Designing an antibody against an ArsR-type helix-turn-helix protein

A protein surface that mixes nonpolar side chains, exposed backbone and charged groups poses a chemical problem. A binder has to cover the nonpolar parts closely while compensating any polar group that it cuts off from water. The site studied here, on a bacterial HTH arsR-type domain-containing protein, was such a surface, and the binder was an antibody Fv. Nothing was measured in a laboratory: the structures and outcomes were all computed predictions.

Target sequence: MWHRSTVTVLLAINPYFYYIGNMEENDVIRSLAALAHSLRLQVFRMLVVAGPTGMTPGAIAEQLDVPGATLSFHLKELMNAHLVTQERDGRNLIYRAAYDHMDALLGFLTANCCQGEACLEADTTACKC

Starting design: VH: QVQLQESGPGLVKPSETLSLTCTVSGFSGYLSLDHWVRQAPGKGLEWLGVISRFEYPLYNTPFTSRLTISVDTSKNQFSLKLSSVTAADTAVYYCARDERFVFYHWGQGTLVTVSS VL: EIVLTQSPDFQSVTPKEKVTITCRASQSVGKYLHWYQQKPDQSPKLLIKHASESMSGIPSRFSGSGSGTDFTLTINSLEAEDAATYYCQQSYKQPWTFGQGTKLEIK

A model of the two together, with the target as the first chain:
């Protein structure tokens, strides 16, 4: 039972296998806590659409019309929660959404979602939430 | 397996609004983005814009004043409205969904003709 | 905007010959360059992602290479069913852009 997306599979899953395929609960809580802020949510959503180019702190601050020091604090909170990554490009820092981490987070949150995995399955015939 | 299907009128009068809907079935992840691409008869592919499941659209520069892309998450649909159309907007319109910035999934395309 | 320029625009090719299609980007796109095949009256079909990663089910005669600004799609031993238009596309920077296309015909 290597699928994490059905109630039956989850009831039979070895806890070690589940850990390897999904985030630990404490990691989930840290990520949710970091997203539980209006500005951090806006920054994360912006970076998701920005894609592989990412954005500099200056570009983010300008678009959101916030002070650079305020933004810097929140980018650090997002980075500590592994929701964004940072890359140095010369004198600039480039921030990007951490897509694999977010997929894992959403996977954890949607395990056992309403009547199984139909809301997230490739086959749409099984679940209506 | 993800499937996309375009729907909407195939004929639109000049100066009116072209309106299309794409219905998506299957799952590709919450961070996949939904796109509109068009192709005028005998011409190449032209990217129109994108929307996230969080309703943040981005549009190709020539279309920013006329194009609206929206999403209805309750119906697994996203839509295109292009206002003030002319004959130059005659094209096959495709919806597409990316996975990590790659167009894995395309609709069949629907021809929209702009004619009196 | 990142402009993708394909070469050639058109080529008529004898079966079993090797075909090379190039795509040059006006600025670096890293490996976010993808190749699509489009046959008449069909939607585009993804052949190669991330410059060189062939999709499942694509014949082994198709291969891609390159990074940054210079990319190549190669078709070894062309077959009749390969008659189509081929597009490169970048997803590095919005707006996403396509090359103008390369139409292949079989002699």

Residues were numbered sequentially along each chain, without an antibody numbering scheme. At the start, the antibody covered a target helix bearing Arg45, Val48 and Val49, the following loop from Gly51 to Thr53, and a helical stretch from Tyr99 to Thr110. Each mutant was made from, and compared with, the best sequence so far, called the working design.

The first mutant changed heavy-chain arginine 53 to glutamine, heavy-chain proline 57 to alanine and light-chain glutamine 94 to serine. Predicted affinity held about level, and the working design was kept. Neither heavy-chain position had a steady target contact before or after. Light-chain Gln94 had hydrogen-bonded to the backbone of target Val49. The shorter serine lost that bond, while heavy-chain Phe101 gained packing against Val49, so the bond was perhaps dispensable or its loss offset.

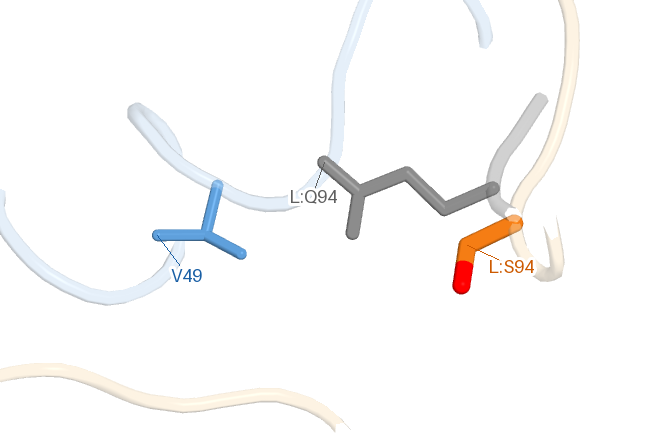
Light-chain glutamine 94 to serine beside target Val49, with the old side chain gray, the new one orange and the target blue. Only one of the repeated predictions is pictured each time, with dashes for its possible hydrogen bonds; the discussion ignores those that don't recur across predictions.

Changing heavy-chain glycine 26 to asparagine, phenylalanine 27 to serine and leucine 31 to phenylalanine decreased predicted affinity. Only Leu31 had made steady contact, nestling against target Val48, Tyr99 and Met102. A rigid ring may have crowded that space, but the mutant could not be placed reliably on the target, and the other mutations could have altered the loop.

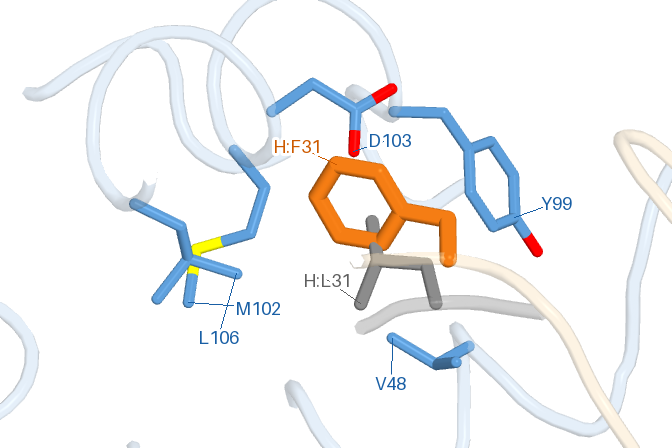
Heavy-chain leucine 31 to phenylalanine, overlaid on the earlier pose, with target Val48, Tyr99, Met102, Asp103 and Leu106.

With heavy-chain tyrosine 56 to leucine and light-chain glutamine 94 to leucine, predicted affinity decreased. Both original residues had met target Val49, the tyrosine by packing and the glutamine by a hydrogen bond that a leucine side chain cannot make. Since serine had lost that bond without evident cost and the new pose was uncertain, the contacts did not settle the cause.

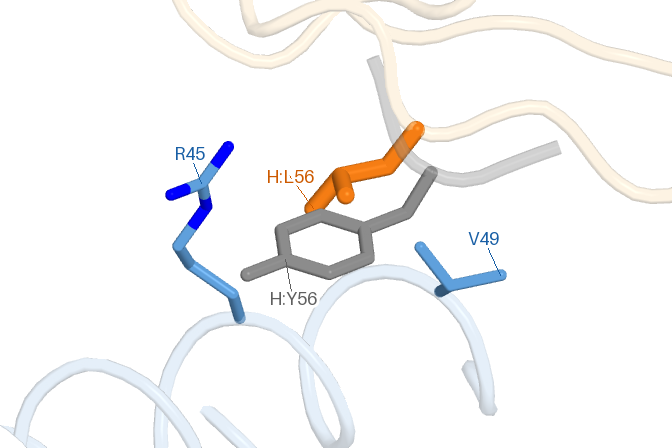
Heavy-chain tyrosine 56 to leucine near target Arg45 and Val49.

The next mutant combined heavy-chain glycine 26 to leucine, phenylalanine 27 to arginine and arginine 100 to tyrosine. Its predicted affinity decreased, and no dependable complex emerged. Arg100 had lain against target Tyr99 and formed salt bridges with target Asp100 and Asp103. Tyrosine offers packing surface but no positive charge, so leaving those acids unpartnered plausibly contributed.

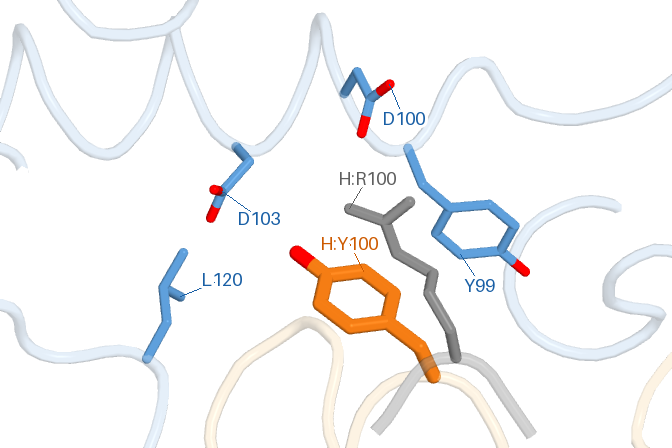
Heavy-chain arginine 100 to tyrosine with target Tyr99, Asp100, Asp103 and Leu120.

Heavy-chain phenylalanine 101 to valine, paired with light-chain serine 91 to isoleucine, brought a decrease in predicted affinity. The phenylalanine had covered target Gly51, Pro52 and Tyr99, while the serine had only grazed Pro52. Valine was probably too short to span that patch, and isoleucine may have crowded its edge, though the modelled arrangement was too uncertain to tell.

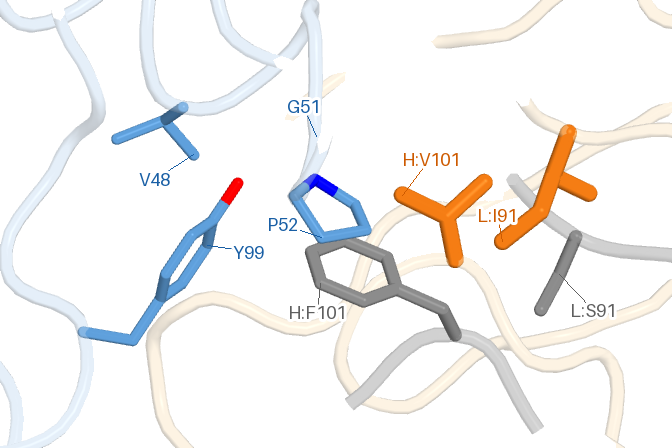
Heavy-chain phenylalanine 101 to valine and light-chain serine 91 to isoleucine with target Val48, Gly51, Pro52 and Tyr99.

After heavy-chain phenylalanine 54 to tyrosine and light-chain lysine 93 to histidine, predicted affinity decreased. The phenylalanine had rested on target Arg45, and the lysine had brushed target Thr53. An added hydroxyl can be costly if buried without a partner, but with no trustworthy pose, neither mutation could be singled out.

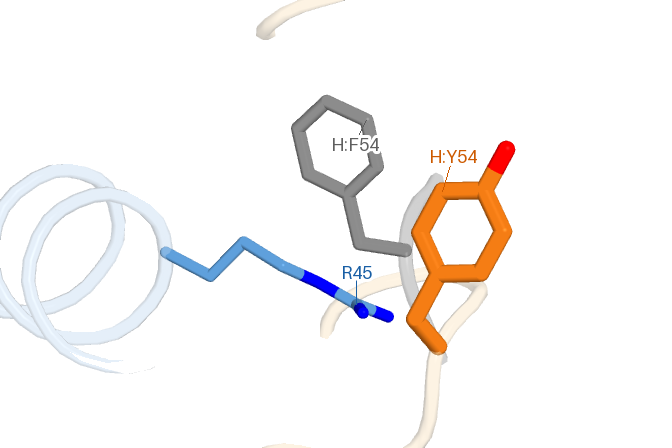
Heavy-chain phenylalanine 54 to tyrosine beside target Arg45.

Mutating heavy-chain leucine 31 to tyrosine and phenylalanine 54 to glutamate decreased predicted affinity and left the binding geometry unresolved. Position 31 again received a ring where leucine had fitted against target Val48, Tyr99 and Met102. Glutamate might seem a natural partner for target Arg45, but arginine also presents a flat face and a hydrocarbon stem, which phenylalanine may have suited better.

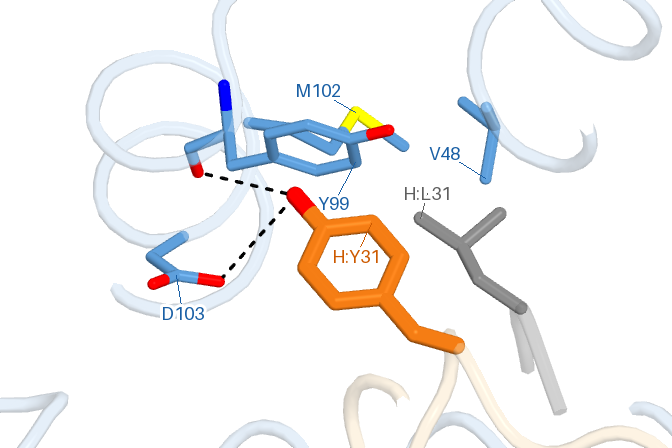
Heavy-chain leucine 31 to tyrosine among target Val48, Tyr99, Met102 and Asp103.

Another mutant carried heavy-chain glycine 26 to arginine, heavy-chain phenylalanine 54 to asparagine and light-chain tyrosine 32 to arginine. Predicted affinity decreased. The rings that had covered target Arg45 and Pro52 both gave way to strongly polar side chains. Lost packing was a reasonable inference, although the new contacts could not be established.

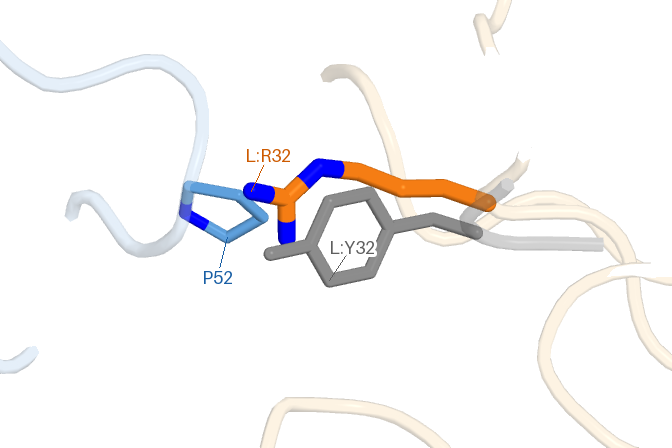
Light-chain tyrosine 32 to arginine, overlaid on the earlier pose, beside target Pro52.

Heavy-chain phenylalanine 27 to tryptophan, heavy-chain phenylalanine 54 to arginine and light-chain tyrosine 32 to methionine together decreased predicted affinity. Phe27 had held no steady contact, and the mutant's placement was unclear. The new arginine may have repelled target Arg45, while methionine lacked a flat face for target Pro52. The starting sequence remained the working design.

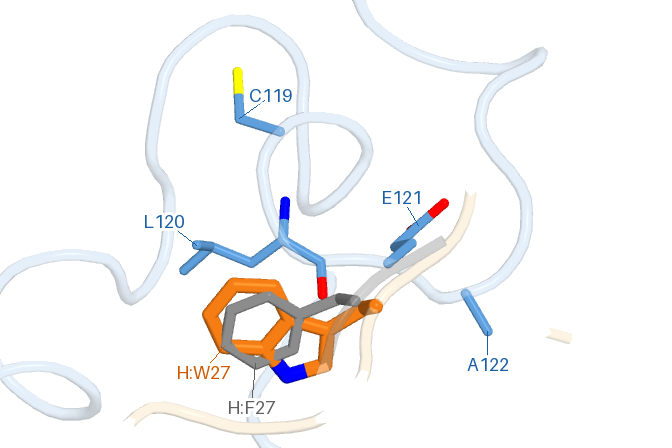
Heavy-chain phenylalanine 27 to tryptophan, overlaid on the earlier pose, near target Cys119, Leu120, Glu121 and Ala122.

Heavy-chain phenylalanine 101 to tyrosine, paired with light-chain glycine 30 to arginine, greatly increased predicted affinity, and both were carried forward. Tyr101 kept the packing on target Gly51, Pro52 and Tyr99, and added packing on Val48 and a hydrogen bond to its backbone. Carbonyls near the end of a helix often lack partners, which may explain why a hydroxyl suited this spot. Light-chain Arg30 lay near target Arg96, an unpromising pairing of like charges, where glycine had made no steady contact.

Elsewhere, heavy-chain Tyr30 gained packing on target Gly107 and a hydrogen bond to Thr110. Heavy-chain Arg100 gained a backbone hydrogen bond to target Tyr99 but lost its salt bridge with Asp103. The contacts pointed toward Tyr101, though the two mutations were not tested separately.

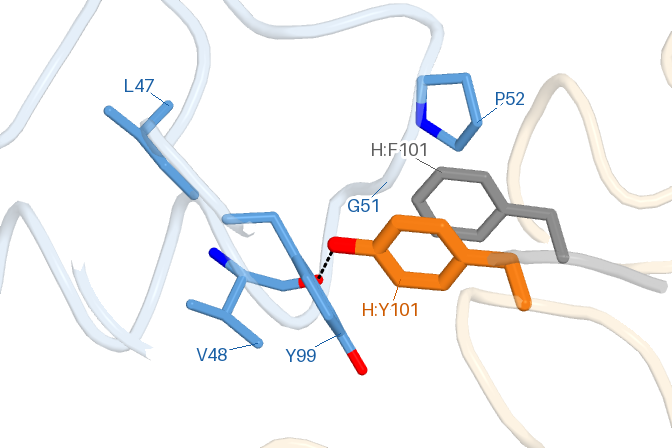
Heavy-chain phenylalanine 101 to tyrosine with target Leu47, Val48, Gly51, Pro52 and Tyr99.

With heavy-chain valine 50 to tyrosine, heavy-chain tyrosine 101 to tryptophan and light-chain serine 91 to tyrosine, predicted affinity decreased sharply. The valine and serine had only skimmed target Val49 and Pro52, respectively, but a light touch need not mean spare room. Three larger side chains may have overfilled the interface, and tryptophan lacked the hydroxyl for target Val48. No reliable pose was available to check this.

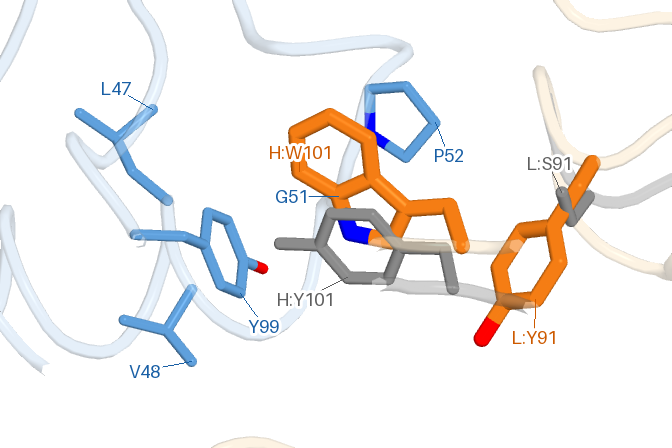
Heavy-chain tyrosine 101 to tryptophan and light-chain serine 91 to tyrosine with target Leu47, Val48, Gly51, Pro52 and Tyr99.

Changing heavy-chain leucine 33 to glutamine, heavy-chain tyrosine 56 to glutamine and light-chain tyrosine 32 to tryptophan increased predicted affinity, and all three joined the working design. Beforehand, Leu33 had pressed on target Val49, while Tyr56 had packed against target Met46 and Val49 and hydrogen-bonded to Gln63. Both glutamines made only glancing contact. Tryptophan stayed on target Pro52, where its broader ring may have covered the proline better. Heavy-chain Phe54 took up packing on target Val48 as heavy-chain Tyr101 lost it, and heavy-chain Arg100 added packing on target Asp100. These mixed changes did not clearly explain the gain.

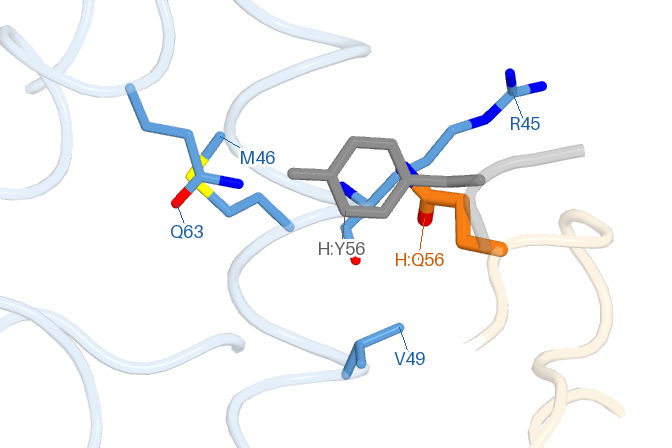
Heavy-chain tyrosine 56 to glutamine near target Arg45, Met46, Val49 and Gln63.

Returning heavy-chain tyrosine 101 to phenylalanine and light-chain tryptophan 32 to tyrosine caused a large decrease in predicted affinity. Both rings kept their packing partners, but the hydrogen bond to target Val48 vanished and the antibody shifted. Hydrogen bonds from heavy-chain Arg100, light-chain Tyr92 and light-chain Gln94 to target Tyr99, Thr53 and Val49, respectively, also disappeared. This suggested that the hydroxyl helped align the wider interface, which light-chain Arg30, still present, did not preserve.

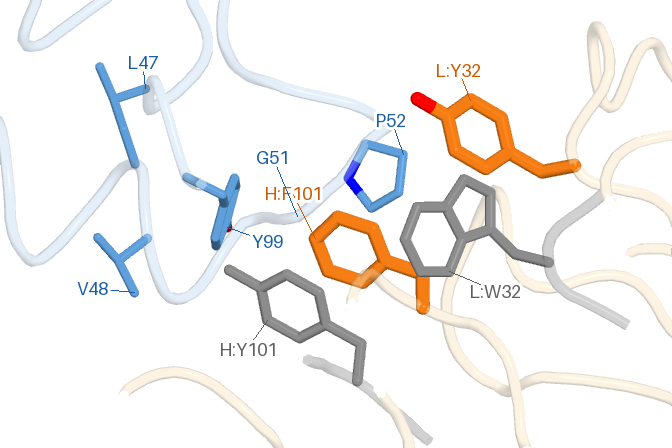
Heavy-chain tyrosine 101 to phenylalanine and light-chain tryptophan 32 to tyrosine with target Leu47, Val48, Gly51, Pro52 and Tyr99.

Heavy-chain phenylalanine 54 to leucine and tyrosine 101 to phenylalanine together decreased predicted affinity steeply. Leu54 traded packing on target Arg45 and Val48 for a backbone hydrogen bond to Arg45. Phe101 again packed as before without bonding to Val48. The pose moved, and despite some new contacts, heavy-chain Tyr30 and Arg100 lost backbone hydrogen bonds to target Asp103 and Tyr99. Because light-chain Trp32 was retained this time, the case for the hydroxyl grew, although leucine could have shared the blame.

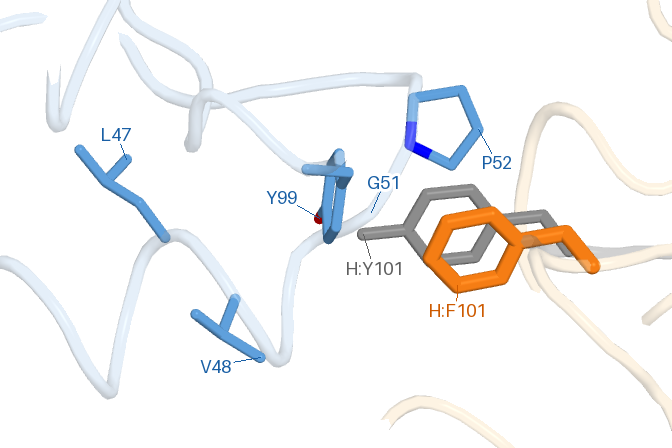
Heavy-chain tyrosine 101 to phenylalanine with target Leu47, Val48, Gly51, Pro52 and Tyr99.

For heavy-chain glycine 29 to threonine with leucine 58 to valine, predicted affinity decreased greatly. Position 58 had no steady contact in either design. Gly29 had scarcely reached target Asp103, whereas Thr29 hydrogen-bonded to target Tyr99. The antibody moved, however: heavy-chain Leu31 gained packing on target Asp103 and Leu106, while heavy-chain Phe54 came off target Arg45 and Val48, and heavy-chain Arg100 stopped packing on target Asp100. The new contacts apparently did not repay those lost.

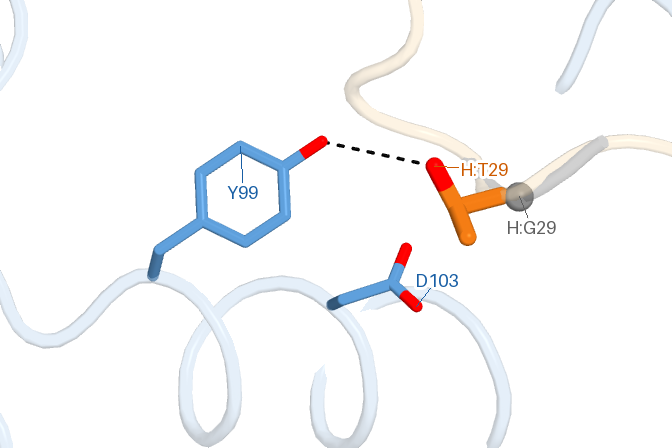
Heavy-chain glycine 29 to threonine near target Tyr99 and Asp103, with the old binder overlaid on the new pose.

The best design overall carried heavy-chain leucine 33 to glutamine, tyrosine 56 to glutamine and phenylalanine 101 to tyrosine, plus light-chain glycine 30 to arginine and tyrosine 32 to tryptophan. Its predicted affinity was far above that of the start. In its confidently modelled interface, light-chain Arg30 formed a salt bridge with target Glu87 while remaining near Arg96, and heavy-chain Phe27 lay against target Leu120.

Final design: VH: QVQLQESGPGLVKPSETLSLTCTVSGFSGYLSQDHWVRQAPGKGLEWLGVISRFEQPLYNTPFTSRLTISVDTSKNQFSLKLSSVTAADTAVYYCARDERYVFYHWGQGTLVTVSS VL: EIVLTQSPDFQSVTPKEKVTITCRASQSVRKWLHWYQQKPDQSPKLLIKHASESMSGIPSRFSGSGSGTDFTLTINSLEAEDAATYYCQQSYKQPWTFGQGTKLEIK

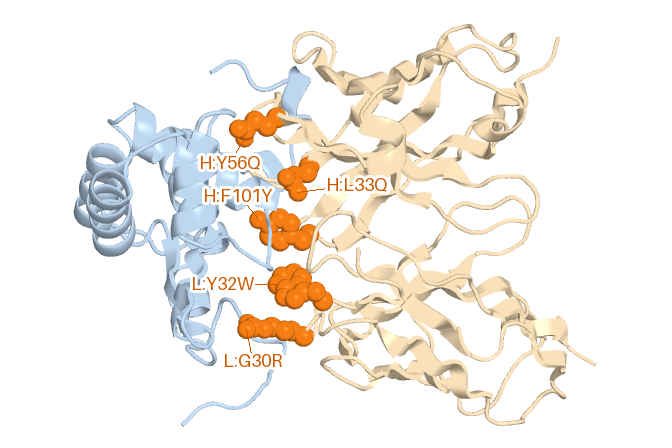
The whole final complex, with the target pale blue, the binder pale orange and side chains that differ from the start as orange spheres.

Against this target, the predictions favored close packing supported by hydrogen bonds to backbone. The strongest case was tyrosine at heavy-chain 101, covering target Gly51, Pro52 and Tyr99 while bonding to Val48. Elsewhere in the heavy chain, they favored leucine at 31 against target Tyr99 and Met102, phenylalanine at 54 against target Arg45 and Val48, and arginine at 100 beside target Asp100. In the light chain, they favored a broad aromatic at 32 on target Pro52. Heavy-chain Tyr30 and light-chain Tyr92 also carried the interface, but were never varied.

Since every mutant combined mutations, these preferences remained inferences. With that caution, the predictions argued against losing the hydroxyl at heavy-chain 101, replacing heavy-chain Phe54, removing the charge at heavy-chain 100, or adding bulk at heavy-chain 29, 31 and 50 or light-chain 91.